The binder covers a patch of strands and loops on an anti-sigma factor antagonist from Kribbella, where acidic side chains lie beside a tyrosine and several small nonpolar residues. It is a nanobody, numbered sequentially rather than by an antibody scheme. All structures and outcomes here are computed: prediction, not experiment, decides each verdict.

Target: MTEYAVADAGTTNGVHAVRLCGEVDLTNATDVREAISRIASPDAAVIVIDLTETAYLDSSGIAMLFHLAERLTQRRQTLRIVVPPNSPLRAALDLTTLPQTIPIQPTLE

Starting binder: QVQLVESGGGLVQAGGSLRLSCGASGTVGRILIMGWYRQASGKQRELVASIAEGGATLYADSVKGRFTISRDNAKNTVYLQMNSLKPEDTAVYYCKARISYGSGSVKYWGQGTQVTVSS

Backbone model:
Amino acid sequence: MTEYAVADAGTTNGVHAVRLCGEVDLTNATDVREAISRIASPDAAVIVIDLTETAYLDSSGIAMLFHLAERLTQRRQTLRIVVPPNSPLRAALDLTTLPQTIPIQPTLE
Amino acid sequence: QVQLVESGGGLVQAGGSLRLSCGASGTVGRILIMGWYRQASGKQRELVASIAEGGATLYADSVKGRFTISRDNAKNTVYLQMNSLKPEDTAVYYCKARISYGSGSVKYWGQGTQVTVSS
Repeated sequence: MTEYAVADAGTTNGVHAVRLCGEVDLTNATDVREAISRIASPDAAVIVIDLTETAYLDSSGIAMLFHLAERLTQRRQTLRIVVPPNSPLRAALDLTTLPQTIPIQPTLE
Repeated sequence: QVQLVESGGGLVQAGGSLRLSCGASGTVGRILIMGWYRQASGKQRELVASIAEGGATLYADSVKGRFTISRDNAKNTVYLQMNSLKPEDTAVYYCKARISYGSGSVKYWGQGTQVTVSS
């Protein structure tokens, strides 16, 4: 757990934001998922994972996001993610089916 | 085939300052992120600060406002300015780099430099 941080970024109007910082790869993707799950409010209609400060996200991290979205849908919650338009992560995500399944927005708004 | 070399550690009194440097040499691809981690005796290694290729920074809460990370891309070098040092900052400080060679990335670690803050 030394290469990432997960922080509560607040709740507004039923939207609970969780900020993910640092690097996500095969060695820590499960730990990251569990950390987000511990923070994310079960009472929020929408959970937003803010990737603005995420420096690295590989296929393991993308798979983790899919698993989170599936679990949240089972609980009648929706997953959204924040990725700035100039982020290297945006190009990587656009090569997957993730944008068709999980809404991406450029800022927390 | 990348070597990370740290410098700038040493002994300093509480309230003092140190500046750590870490240079990457060898077959250096695209450096995605560089950072500093520290390990105090008997504790696990923890993130201190990191800086991404585009300049985004991350700091541990315990060092925010006191430490500043910066990066010189032309020299493949990262710096950590450590101000208002406390005895709790005593640790071996390790440089880390994640470097891309196209389809994947490799993580490299330095040998570490000791920082000792005396009261």

Each design is built on, and compared with, the best so far, called the reference. Substitutions are always in the binder.

## Design 1

Q: If we swap in R98W, does the binder hold the target any differently?

A: Yes, its predicted hold is far weaker. R98, in CDR3, forms salt bridges with target E3, E23 and D25 and rests against Y56. Tryptophan is bulky and uncharged, and no reliable pose emerges, probably because those bridges are lost.

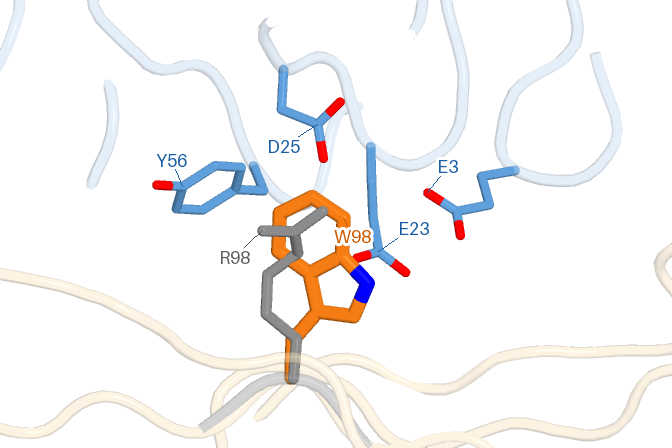
R98W on the reference pose near target E3, E23, D25 and Y56, with the old side chain gray, the new orange and target residues blue. In every panel, a dashed line is a polar contact in that particular model; the text follows the consensus of the predictions, so the two can differ.

## Design 2

Q: Do I33T and R98D help or hurt?

A: They hurt badly in the prediction, leaving the binder's placement uncertain. I33, in CDR1, lies against target E23 and A55; threonine is smaller and more polar. Aspartate at 98 likely repels the acidic patch, though the two effects cannot be separated.

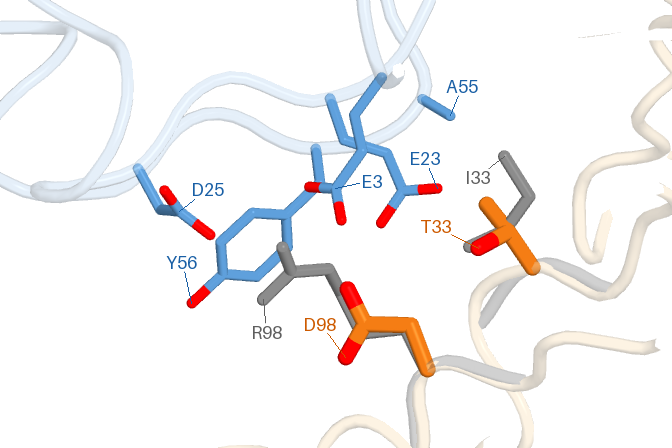
I33T and R98D on the reference pose, near target E3, E23, D25 and A55.

## Design 3

Q: Do K96D and S105T compromise recognition of the target?

A: Yes, predicted recognition suffers severely. In CDR3, K96 pairs with target E3 and E23, while S105 touches and hydrogen-bonds to target Y56. The variant has no dependable pose; charge reversal is a plausible cause, but threonine's added bulk may contribute.

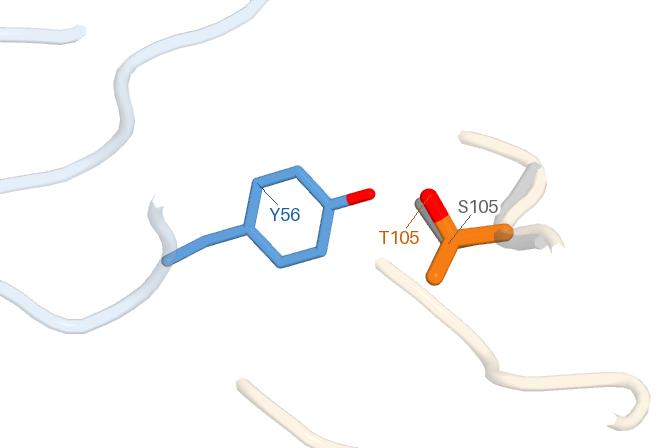
S105T on the reference pose, beside target Y56.

## Design 4

Q: Could you tell me whether R98L improves affinity?

A: No, predicted affinity drops sharply, with no clear docking. Leucine might imitate arginine's nonpolar stem against target Y56, but cannot pair with the carboxylates.

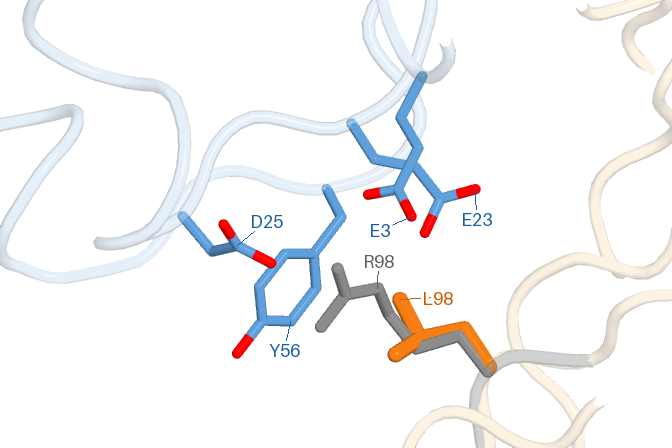
R98L on the reference pose, near target E3, E23, D25 and Y56.

## Design 5

Q: With S105G, does the binder's hold change?

A: Yes, it is predicted to hold far better, and this becomes the reference. Glycine gives up serine's packing against target Y56 but hydrogen-bonds to it through the backbone, perhaps letting the loop settle more easily. Elsewhere, binder R45 meets target M1, and R98 stops packing against target E23.

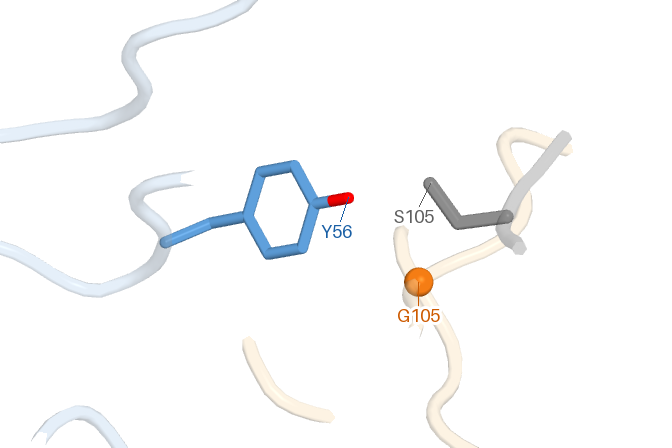
S105G beside target Y56.

## Design 6

Q: Does L58R help or hurt?

A: It hurts predicted binding greatly. L58, in CDR2, sits against target strand residues Y4 and C21. Arginine touches and hydrogen-bonds to Y4 and forms a salt bridge with target D31, but in a different pose, which apparently outweighs those gains.

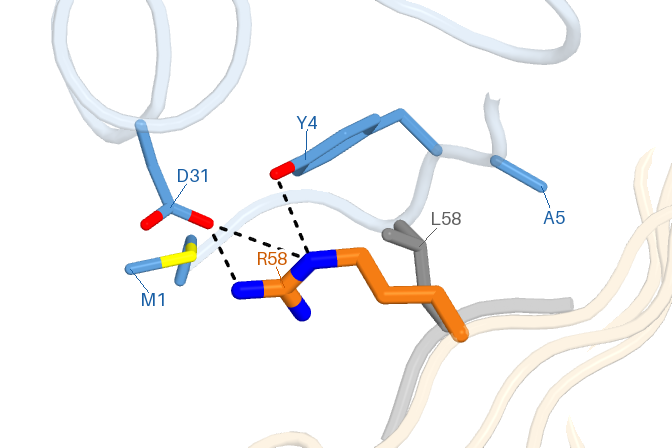
L58R near target Y4, A5 and D31, with the old binder laid onto the new pose.

## Design 7

Q: Do A52I and G54S compromise recognition?

A: No, computed recognition improves, and both CDR2 substitutions enter the reference. A52 only grazes target A55, whereas isoleucine packs against E53 and A55. Position 54 makes no lasting contact either way. Fuller packing is a plausible explanation, but neither substitution is tested alone.

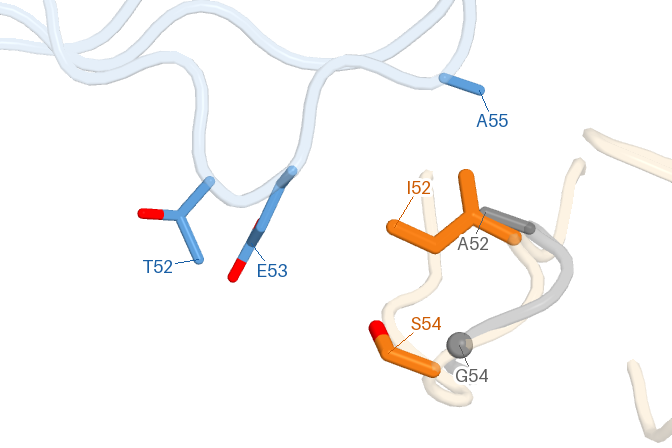
A52I and G54S near target T52, E53 and A55.

## Design 8

Q: Would you say L32P and I52L improve affinity?

A: No, modelled affinity falls steeply. L32, in CDR1, lies against target P88; proline meets A55 instead. Leucine at 52 keeps isoleucine's partners. The pose shifts: binder L47 replaces Y37 against target E3, and S54 hydrogen-bonds to target E53. Proline may distort CDR1, though leucine's different branching could also matter.

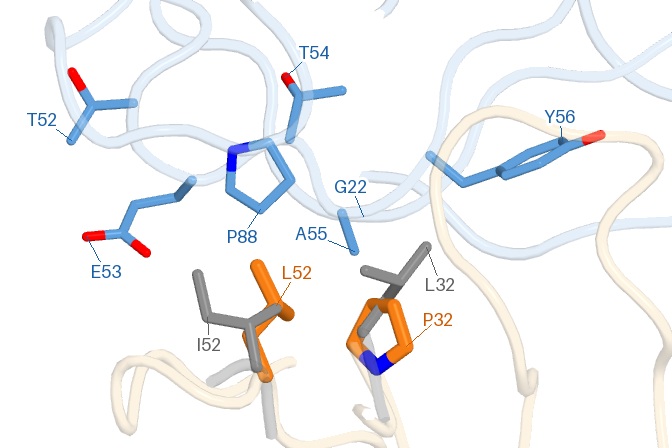
L32P and I52L near target E53, A55, Y56 and P88.

## Design 9

Q: If we swap in R30T and R98N, is the hold any different?

A: Yes, it is predicted to be much weaker, without a settled pose. R30, in CDR1, hydrogen-bonds to the backbone of target N86 and leans on P88; R98 now bridges target E23 and D25. Both replacements lack arginine's reach and charge.

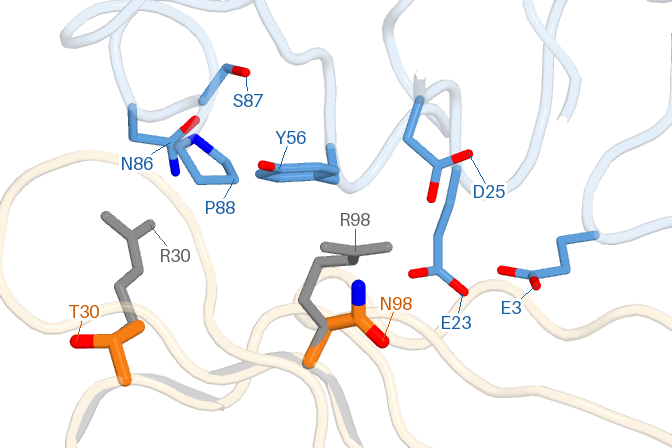
R30T and R98N on the reference pose, near target E23, D25, N86 and P88.

## Design 10

Q: Do K96N and R98A help or hurt?

A: They hurt heavily, and the prediction cannot place the binder reliably. K96 pairs with target E3 and E23, and R98 with E23 and D25. Removing both charges probably leaves that cluster poorly compensated.

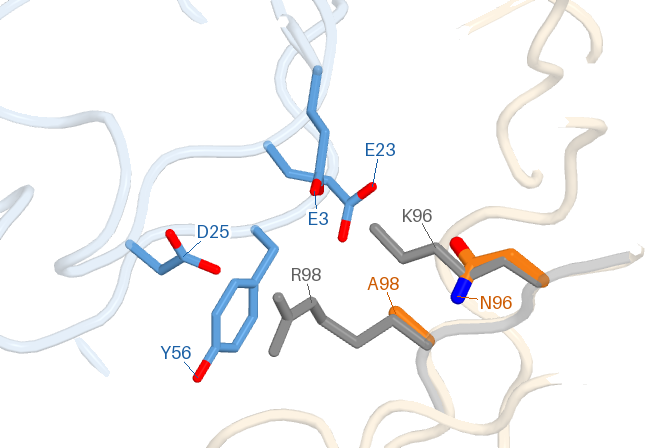
K96N and R98A on the reference pose, near target E3, E23 and D25.

## Design 11

Q: Do R30V and R98W compromise recognition?

A: Yes, predicted recognition is far poorer, with no trustworthy pose. Valine cannot reproduce arginine's hydrogen bond to target N86, nor tryptophan the bridges to E23 and D25. Design 1 suggests R98W alone could explain the loss.

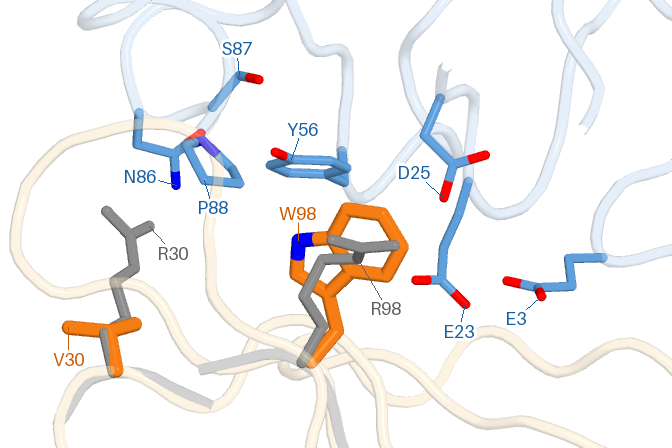
R30V and R98W on the reference pose, near target E23, D25, N86 and P88.

## Design 12

Q: May I ask whether I52L and R98M improve affinity?

A: No, expected affinity plunges, and the docking is unresolved. Leucine reshapes the side chain facing target E53 and A55. Methionine is long and flexible but neutral, so lost salt bridges are again a likely factor.

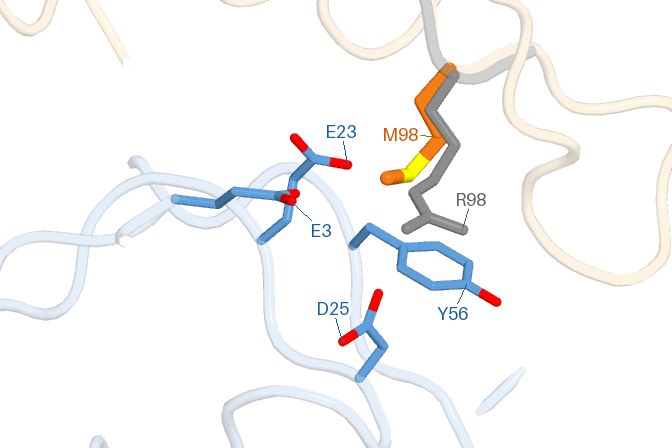
R98M on the reference pose, near target E23, D25 and Y56.

## Design 13

Q: Does the R98H variant hold the target any differently?

A: Yes, its computed hold is far worse, and no convincing pose appears. Histidine is shorter and mostly uncharged at neutral pH, so it probably cannot bridge target E23 and D25.

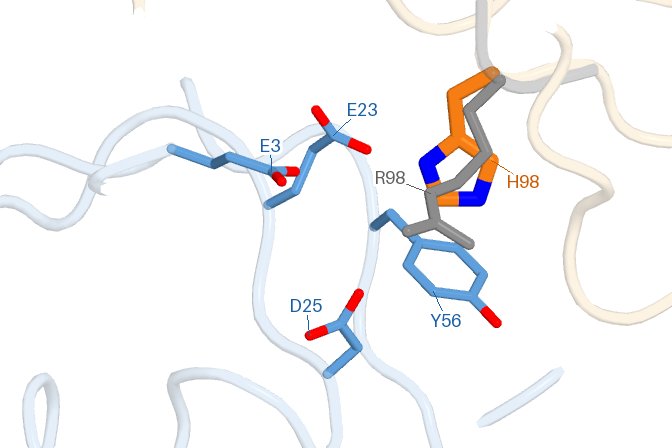
R98H on the reference pose, near target E23, D25 and Y56.

## Design 14

Q: Does S103I help or hurt?

A: Neither: predicted binding is about the same, and the reference stays. S103, in CDR3, has no stable partner, while isoleucine reaches target L95. That extra nonpolar contact brings no evident benefit.

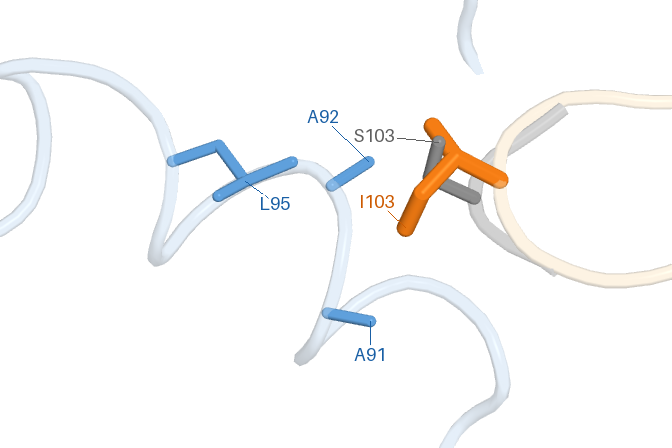
S103I near target A91, A92 and L95.

## Design 15

Q: Do R30N and G104K compromise recognition?

A: Yes, modelled recognition declines. Asparagine loses R30's contacts with target N86 and P88. In CDR3, G104 brushes target Y56, while lysine finds no consistent partner. Binder L47 gains contact with target E3, but K96 loses its bridge to E3 and L58 leaves target Y4. Either substitution could be responsible.

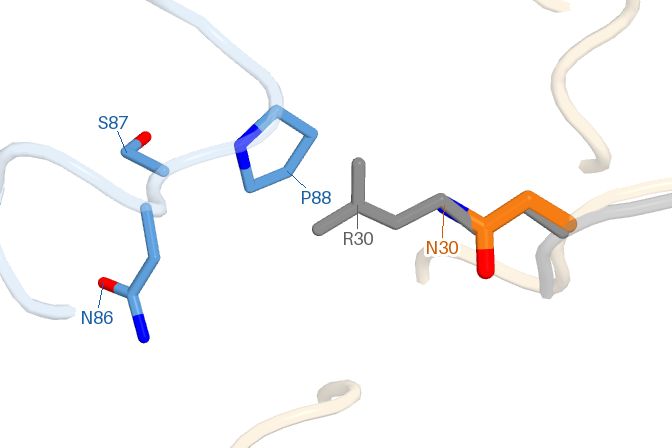
R30N near target N86, S87 and P88.

## Design 16

Q: Could you tell me whether A56I and G105L improve affinity?

A: No, predicted affinity drops a long way. A56, in CDR2, rests on target E53, and G105 lightly touches target Y56. With both enlarged, no firm pose is found, possibly through crowding at either site.

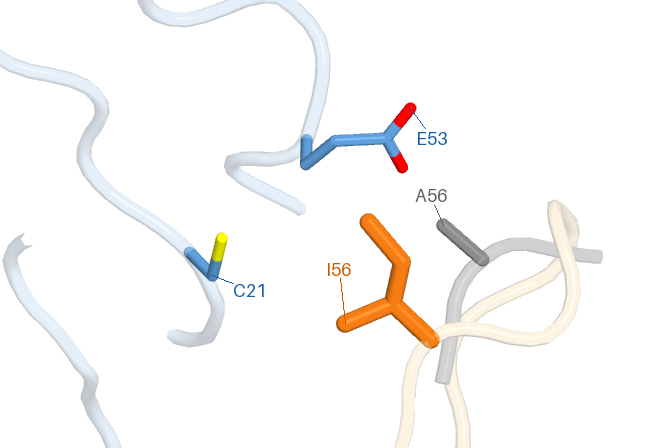
A56I near target C21 and E53.

## Design 17

Q: If we swap in M34W and L58R, does the hold change?

A: Yes, the predicted hold improves, and this becomes the reference. Position 34, in CDR1, has no persistent target contact before or after. Position 58 trades packing against target Y4 and A5 for C21. Binder L47 meets target E3 and K107 hydrogen-bonds to target T2, while K96 loses its bridge to E3. The contacts do not explain why L58R fares differently than in design 6; M34W or the intervening CDR2 substitutions may accommodate it.

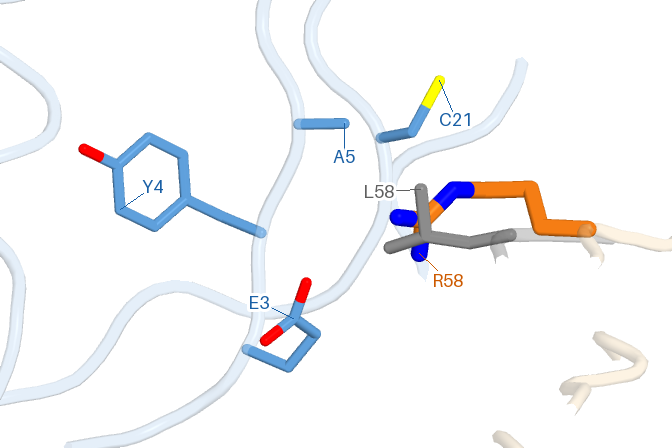
L58R near target E3, Y4, A5 and C21.

## The resulting binder

Design 17 is the best overall. It carries M34W, A52I, G54S, L58R and S105G, has a confidently modelled interface, and is predicted to bind far better than the start.

Final binder: QVQLVESGGGLVQAGGSLRLSCGASGTVGRILIWGWYRQASGKQRELVASIIESGATRYADSVKGRFTISRDNAKNTVYLQMNSLKPEDTAVYYCKARISYGSGGVKYWGQGTQVTVSS

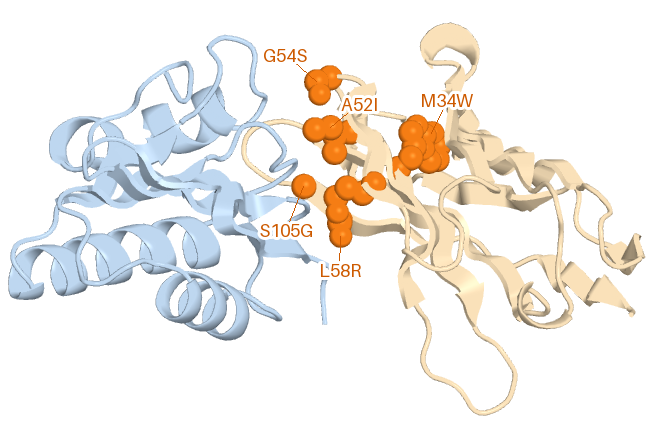
The final complex, with the target pale blue, the binder pale orange and side chains changed from the start as orange spheres.

## What this target wants

The predictions favor positive charge facing the target's acidic patch: above all binder R98, against target E23 and D25, supported by K96. Every design replacing either fares far worse, although only R98 is changed alone.

Around that center they favor glycine at 105 beside target Y56, nonpolar binder L32, I33 and I52 over the surface around target A55, Y56 and P88, and R30 reaching target P88. Arginine at 58 is favored only in the final combination.

They discourage neutral or acidic residues at 96 and 98 and, on evidence from paired substitutions only, proline at 32, shorter side chains at 30, and added bulk at 56 and 105.